Engineer: The target is a WG repeat-containing protein from Microcoleus sp. FACHB-831: MLQPQFDYAEPFQAGIARVRSGEKWGYINKMGQFIIQPQFDGVDDFYGDLAIVKIGNKYGCINKTGQLVIQPQFDELDYFYQEMARVRIASKYGYIDKTGKLAIQAQFDRAGSFSEDLARVKIGKKWGYISKTGKFAIQPQFEGADNFTEGQARVRIGGKWGYIRNPIE

The starting design is a 66-residue minibinder: DQELREAFERYLRRYAMASGDYSIPSNVDEMTKEQLLMFYARSEEEGEFELARFLERYMKEKGYIQ

Modelled complex:
Amino acid sequence: MLQPQFDYAEPFQAGIARVRSGEKWGYINKMGQFIIQPQFDGVDDFYGDLAIVKIGNKYGCINKTGQLVIQPQFDELDYFYQEMARVRIASKYGYIDKTGKLAIQAQFDRAGSFSEDLARVKIGKKWGYISKTGKFAIQPQFEGADNFTEGQARVRIGGKWGYIRNPIE
Amino acid sequence: DQELREAFERYLRRYAMASGDYSIPSNVDEMTKEQLLMFYARSEEEGEFELARFLERYMKEKGYIQ
């Protein structure tokens, strides 16, 4: 039995648990040994080999040894879906690649994850869809939009929901 | 709904990281009606329509809304 010693502890996931000691978060193994010493203002679970961490008011990513692979620089940072991660810089969303480089400049008022090679994005009050190059596959025109799944996406027009087909499949 | 439940619980973890407020449960079954309504409204405002739909169905099943 591990002695009670953490100010906050999460359940183990694949042999790793998030813990807070004082004001800082780190990660332990099932032996209660720190894999990564408490040093972050916030942490998420590992998804594959990466975990999102917060240092100060900025987000970055670490690997399983605690090394920063994406320096803390974003106001929001999501996990990678189809090799792209949504980020927020100030009030606008864009996308980075796995090296942390902006692949699509921060320019959208809202944005979703890539799914079926398209991402829903909002400019002003309207949603559209972009490809991985950042070009619109569907121009902003919907009041609401879901991710594409099974070749279709739910969209809202005139207060009602309908469906559209993925234009690139 | 299991994939949307997991997505919502990831959303809750990110909310906690952003706000520093770890008083919000990370398990949807531990949330109060007031917390669920708050996150439903936040999901709609943020354009997280799939999460909003999940929360609506969850609250209907619990009898919190009609």
């Amino acid at each position: 039995m591990l002695q009670p010693q953490f100010d906050y502890a999460e359940p183990f996931q694949a042999g790793i648990a998030r813990v807070r000691s004082g004001e800082k978060w780190g990660y332990i193994n099932k032996m209660g040994q720190f894999i990564i010493q408490p040093q972050f203002d916030g942490v998420d679970d590992f998804y594959g080999d990466l975990a999102i961490v917060k240092i100060g008011n900025k987000y970055g990513c670490i690997n399983k040894t605690g090394q920063l692979v994406i320096q803390p620089q974003f106001d929001e940072l999501d996990y990678f879906y189809q090799e792209m991660a949504r980020v927020r810089i100030a009030s606008k969303y864009g996308y980075i690649d796995k090296t942390g480089k902006l692949a699509i400049q921060a320019q959208f008022d809202r944005a979703g994850s890539f799914s079926e090679d398209l991402a829903r994005v909002k400019i002003g009050k309207k949603w559209g869809y972009i490809s991985k190059t950042g070009k619109f596959a569907i121009q902003p025109q919907f009041e609401g939009a879901d991710n594409f799944t099974e070749g279709q996406a739910r969209v809202r027009i005139g207060g009602k929901w309908g469906y559209i087909r993925n234009p690139i499949e | 709904d299991q994939e949307l439940r997991e997505a919502f619980e990831r959303y809750l973890r990110r909310y906690a990281m952003a706000s520093g407020d770890y008083s919000i449960p990370s398990n949807v079954d531990e949330m109060t009606k007031e917390q669920l309504l708050m996150f439903y409204a936040r999901s709609e405002e943020e354009g997280e329509f799939e999460l909003a739909r999940f929360l609506e169905r969850y609250m209907k099943e619990k009898g919190y809304i009609q």

What does the site look like?

Analyst: It consists mostly of strands and loops. Binder helix 1 lies against target D44, I52, Y59 and D78, and the following loop reaches target Y8 and W25. A later binder loop meets target R86 and R120, while helix 3 faces target W127, D146 and W161. Every verdict on binding here comes from assessing computed structures, not from measurement.

Engineer: With the starting design as the reference, what does the binder swap M17I do?

Analyst: It is predicted to be strongly deleterious. M17, in helix 1, nestles among target G42, V43, D44, I52, V53 and Y59, with a backbone hydrogen bond to target K54. The mutant has no reliable placement. Shorter, branched isoleucine may fit poorly in this setting.

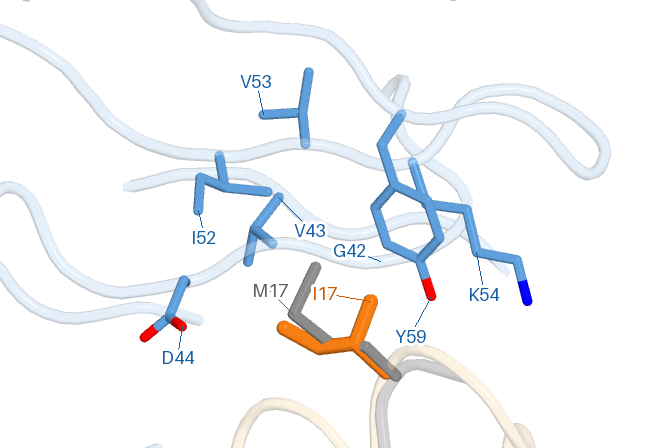
M17I near target V43, I52 and Y59, with the old side chain gray, the new one orange and target residues blue. Here and below, any dashes link polar atoms that lie close in one sampled model; the description keeps to bonds found in a majority of the models.

Engineer: And A18M, next door?

Analyst: That makes a far poorer predicted binder. The backbone of A18 hydrogen-bonds to target Y59, so the helix comes close here. A long methionine might crowd that approach, though the mutant's pose is too uncertain to tell.

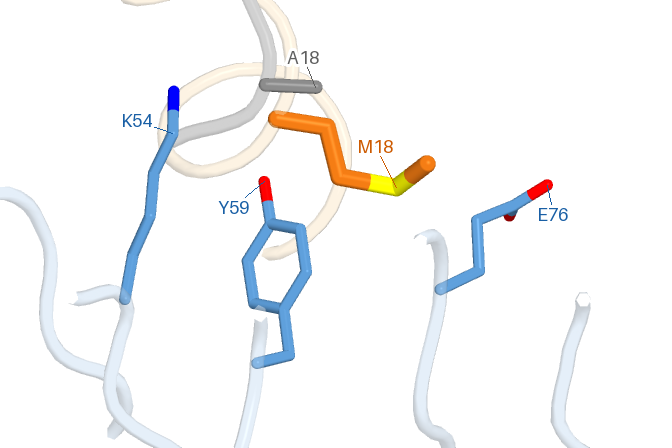
A18M beside target K54, Y59 and E76.

Engineer: What about E45M in helix 2?

Analyst: The swap is predicted to be neutral, and the reference stays. Glutamate and methionine both only graze target R110, which suggests that this charge contributes little.

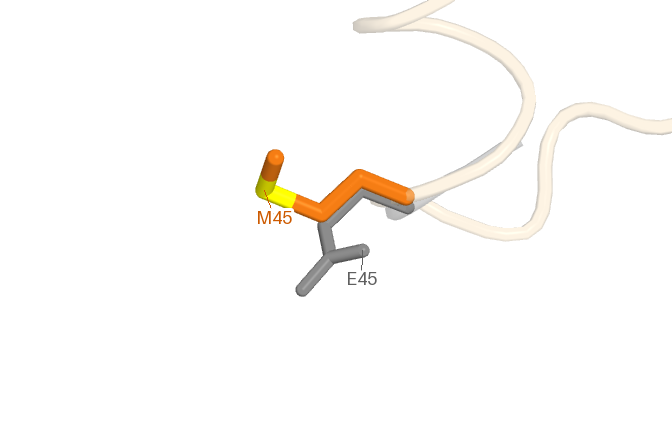
E45M, with no target residue near enough to draw.

Engineer: How does M17S fare?

Analyst: It is a much poorer predicted binder, without a dependable pose. Small, polar serine probably cannot cover the patch around target V43, I52 and Y59 as methionine does.

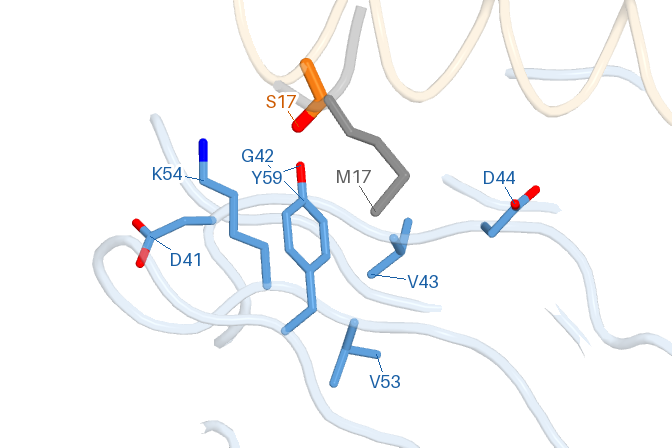
M17S among target G42, V43, D44 and Y59.

Engineer: Suppose Y22K, E45Y, G47N and E50Q come together.

Analyst: The set is predicted to be strongly deleterious. In the reference, binder Y22 rests on target Y8 and W25, the G47 backbone bonds to target R120, and E50 lies against target D146. The mutant finds no clear position. Losing the aromatic ring at 22 is a plausible cause, but no swap is isolated.

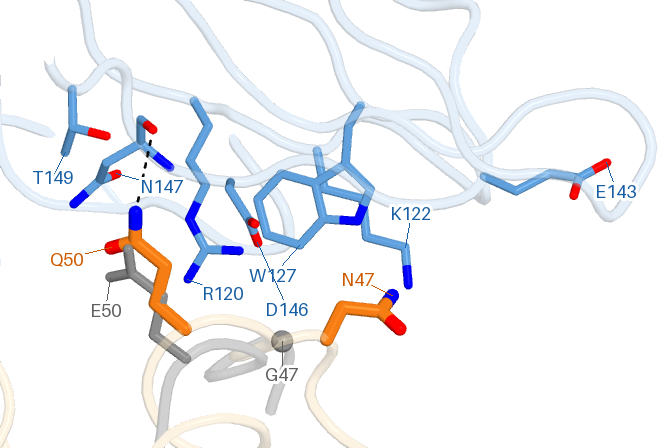
G47N and E50Q near target R120, W127 and D146.

Engineer: And R10Y, R14K, A18P and G47I?

Analyst: This is a far poorer predicted binder, and its placement is unresolved. Binder R10 originally brushes target Y81, and R14 forms a salt bridge with target D78. Proline could distort helix 1, and isoleucine could strain a loop shaped around glycine.

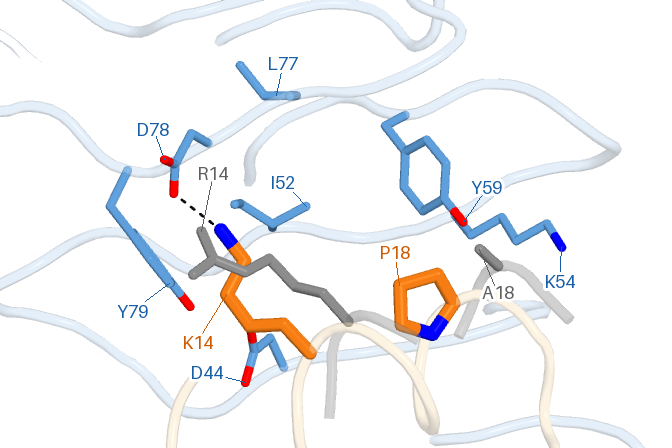
R14K and A18P near target D44, Y59 and D78.

Engineer: What comes of R13K, Y22H, F49Y and R53K?

Analyst: Together they are predicted to be highly deleterious. Binder R13 pairs with target D44, F49 lies on target W127, G144 and W161, and R53 leans on target R154. Each swap looks fairly conservative, yet no trustworthy pose remains to show which is responsible.

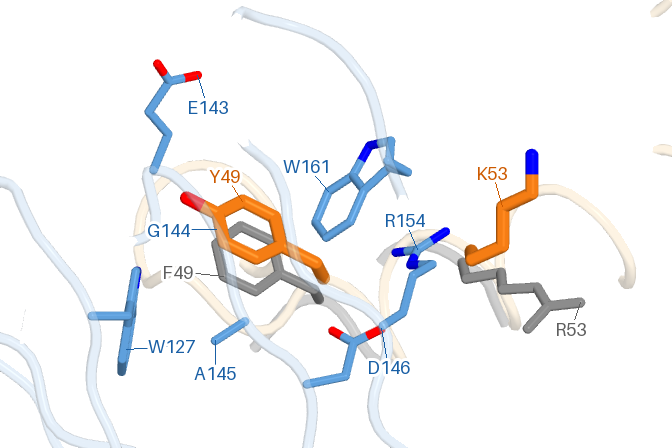
F49Y and R53K near target W127, R154 and W161.

Engineer: How about R13Q, Y22F, E45Q and E46F?

Analyst: The result is a much poorer predicted binder with no settled pose. Binder E45 and E46 only skim target R110. Glutamine at 13 cannot keep the salt bridge to target D44, and position 22 loses its hydroxyl, but these effects cannot be separated.

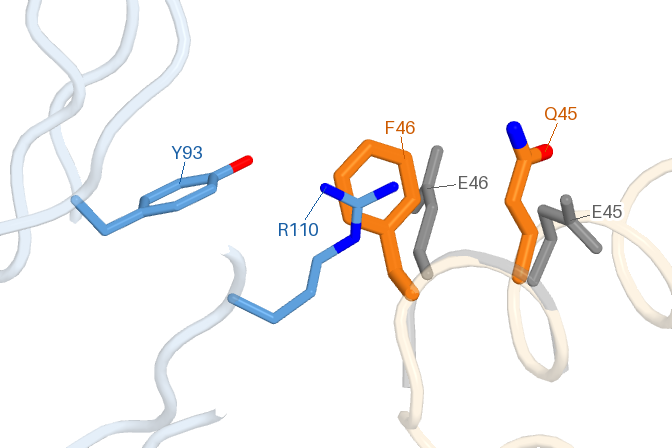
E46F and E45Q laid onto the reference pose, near target Y93 and R110.

Engineer: What do R14F, M17W and E48F do?

Analyst: They are predicted to be strongly deleterious, leaving the docking uncertain. Aromatic rings cannot reproduce the salt bridges from binder R14 to target D78, or from binder E48 to target R86 and R120. Tryptophan may also be too bulky at 17.

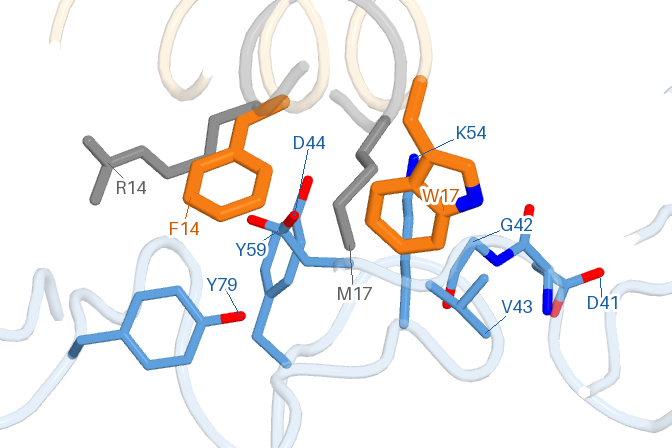
M17W and R14F laid onto the reference pose, near target D44, Y59 and Y79.

Engineer: And F49Y alone?

Analyst: It is a better predicted binder and becomes the reference. The ring in helix 3 keeps its contacts with target W127, G144 and W161, and gains hydrogen bonds to target W127 and the backbone of target E143. Tyrosine apparently adds polar anchoring without sacrificing packing. The earlier loss involving F49Y therefore seems to depend on its companions.

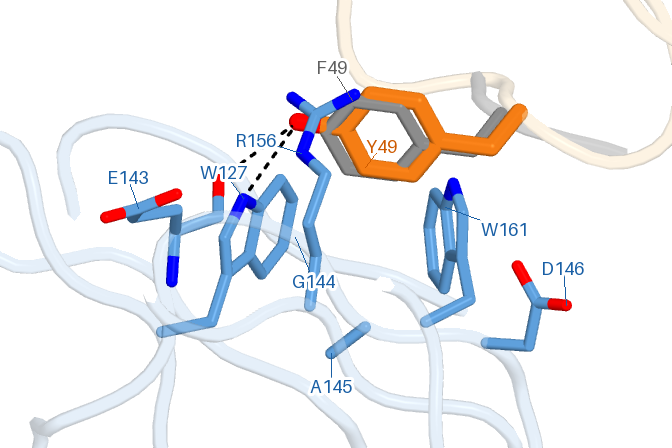
F49Y among target W127, E143, G144 and W161.

Engineer: From there, what about A18W, E45F and Y49K?

Analyst: That mutant is a far poorer predicted binder and cannot be placed reliably. Lysine removes the ring lying against the target's tryptophans. A large side chain at 18 may also obstruct the backbone bonds to target K54 and Y59, consistent with A18M.

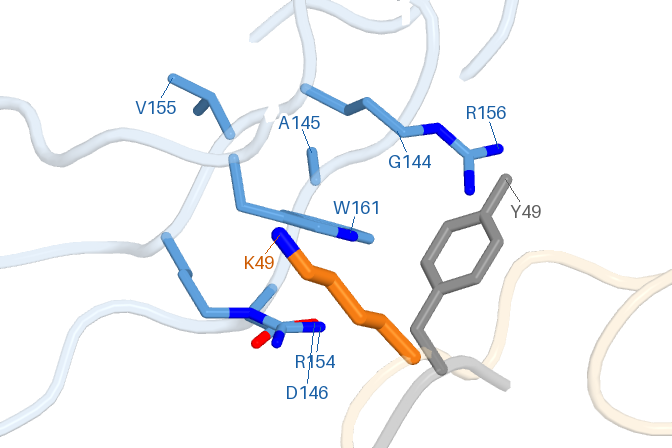
Y49K laid onto the reference pose, near target G144, D146 and W161.

Engineer: Take R13D, R14N, E48W and Y49S.

Analyst: The combination is predicted to be severely deleterious, with no credible pose. In the reference, binder R13 bridges to target D44 and D45, R14 to target D44 and D78, and E48 to target R86 and R120. The swaps remove those charge pairings, put an acid where target acids would probably repel it, and discard the ring at 49.

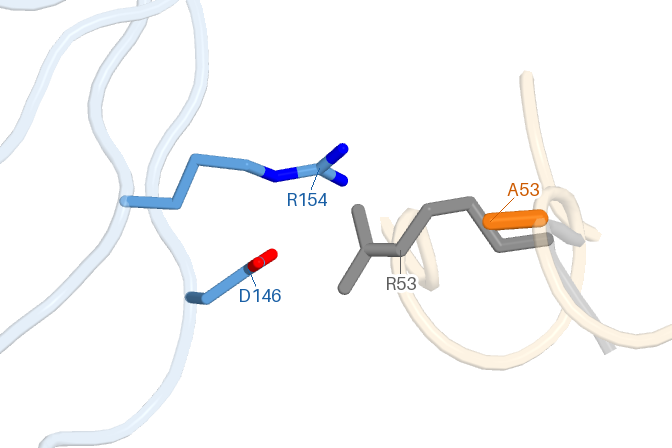
R53A near target D146 and R154.

Engineer: That swap list leaves out R53A, which comes just before it in order. How does R53A do alone?

Analyst: It is predicted to be neutral and is not kept. R53, in helix 3, forms a salt bridge with target D146 but also presses against positively charged target R154. Alanine makes no lasting contact, so perhaps the lost attraction and relieved repulsion cancel.

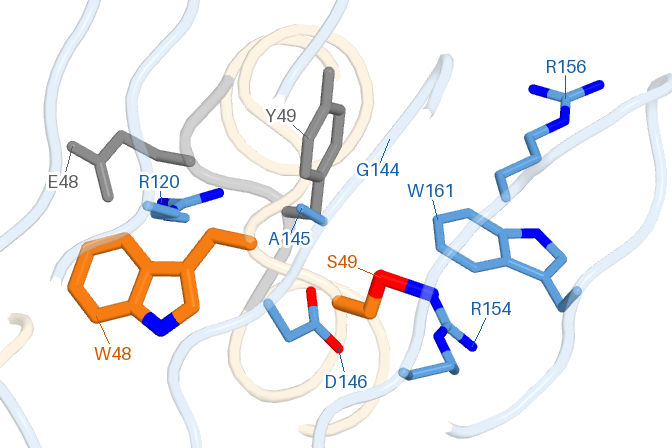
Y49S and E48W, from the four-swap mutant, near target R120, D146 and W161.

Engineer: What happens with R14L, G47D and E50Q?

Analyst: They are predicted to be beneficial, and all enter the reference. Binder L14 trades salt bridges for packing against target D78 and Y79. D47 retains the backbone bond to target R120, adds salt bridges to target R110 and K122, and touches target W127. Q50 removes a negative charge beside target D146 and hydrogen-bonds to the backbone of target N147. Improved charge matching is a likely explanation, though no single swap can take the credit.

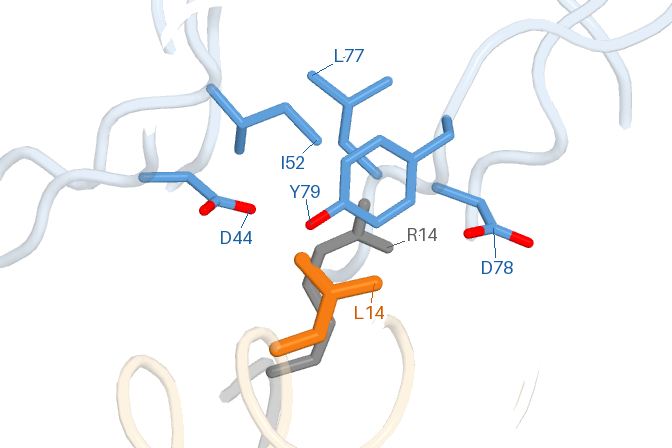
R14L near target I52, D78 and Y79.

Engineer: And S19T with the reversions D47G and Y49F?

Analyst: This gives a poorer predicted binder. Glycine gives up the salt bridges to target R110 and K122, and phenylalanine loses the hydrogen bond to target W127. Neither residue at 19 steadily touches the target, so the reversions are the likelier cause.

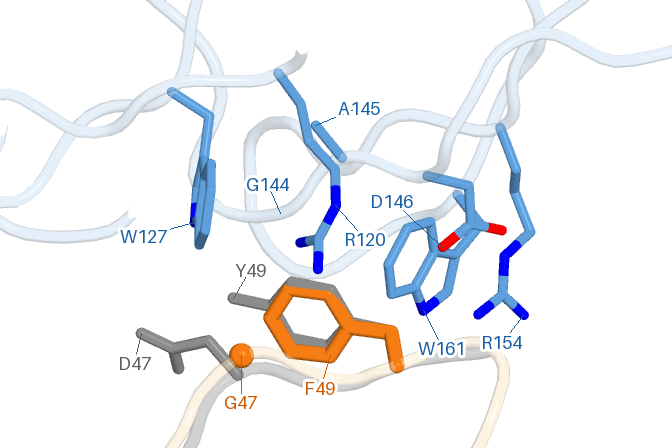
Y49F and D47G near target R120, W127 and W161.

Engineer: What does M17R do?

Analyst: It is predicted to be strongly deleterious. Arginine gains a salt bridge to target D44 and a bond to the backbone of target L77, but loses contact with target G42, V43 and K54. Binder R13 also loses its own bridge to target D44. The new charge seems to displace an existing partner while giving up close packing.

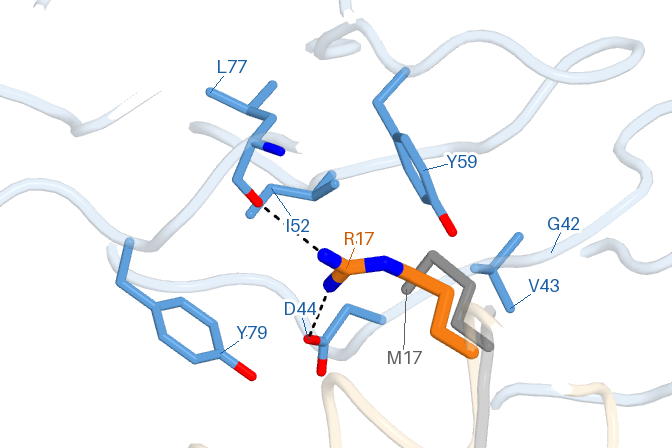
M17R among target D44, I52, Y59 and L77.

Engineer: How about R13S, M17I, S19T and S43L?

Analyst: The mutant is a better predicted binder and becomes the reference. Binder S13 hydrogen-bonds to target D44 in place of the salt bridge. I17 keeps most of methionine's contacts, including the backbone bond to target K54. It no longer reaches target I52, which binder L14 now covers. Binder T19 and L43 make no persistent target contact, so contacts do not explain their roles. M17I alone is strongly deleterious in predictions for the starting design, suggesting that neighbours such as L14 or S13 make isoleucine acceptable here.

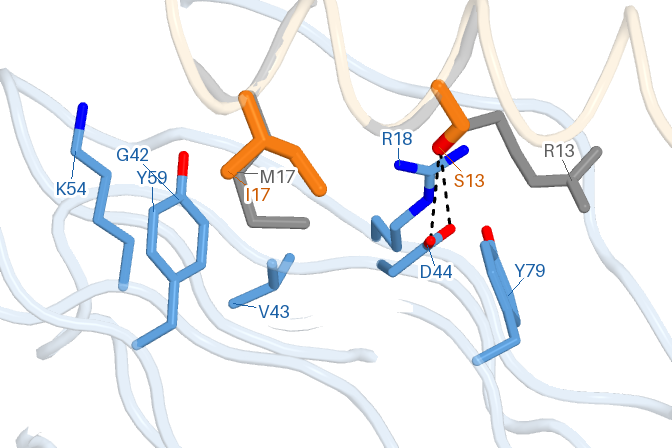
M17I and R13S near target V43, D44, K54 and Y59.

Engineer: And Y22F, E46D, Y49N and Q50N?

Analyst: Those yield a far poorer predicted binder. Binder N49 loses the packing against target W127 and W161 and the hydrogen bond to W127. F22 keeps its ring contacts but loses a backbone bond to target Y8. D46 still only grazes target R110, and N50 retains most of glutamine's contacts. The missing ring at 49 is the leading suspect, though it is not isolated.

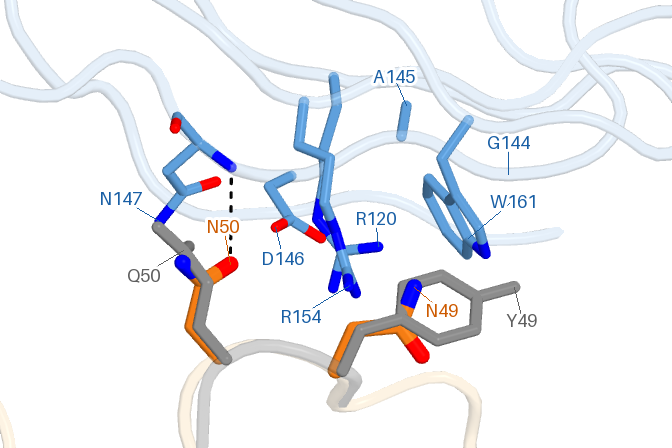
Y49N and Q50N near target A145, D146, N147 and W161.

Engineer: Which design comes out best overall?

Analyst: The one carrying R13S, R14L, M17I, S19T, S43L, G47D, F49Y and E50Q. It is a far better predicted binder than the start, with a confidently modelled interface: DQELREAFERYLSLYAIATGDYSIPSNVDEMTKEQLLMFYARLEEEDEYQLARFLERYMKEKGYIQ

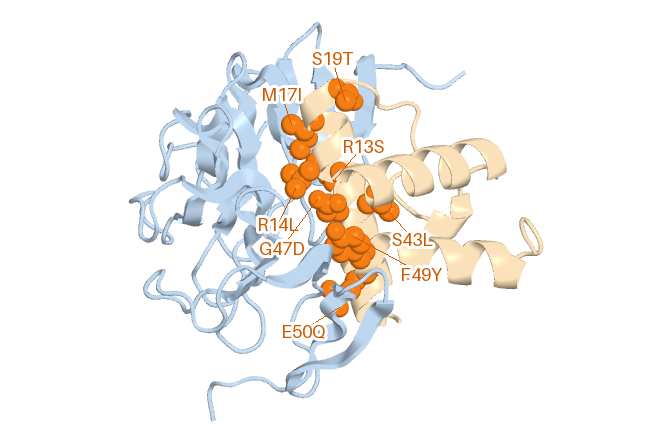
The final complex, with the target pale blue, the binder pale orange and side chains that differ from the start as orange spheres.

Engineer: What does this target want from a binder?

Analyst: The predictions favor two packed patches supported by matching charges. In helix 1, they favor medium-sized hydrophobic residues at 14 and 17, together covering target V43, I52, Y59 and Y79, with a small residue at 18 and a hydrogen-bond partner for target D44 at 13. In helix 3, they favor tyrosine at 49 against target W127 and W161.

Around these, the best predicted design has acids at 47 and 48 facing target R86, R110, R120 and K122, neutral glutamine at 50 beside target D146, and tyrosine at 22 on target Y8 and W25. Binder positions 45 and 53 appear less demanding. The predictions argue against serine or arginine at 17 and bulk at 18, and, from combined swaps only, against losing the ring at 49 or the acid at 48. Each swap needs judging alongside its neighbours, as isoleucine at 17 shows.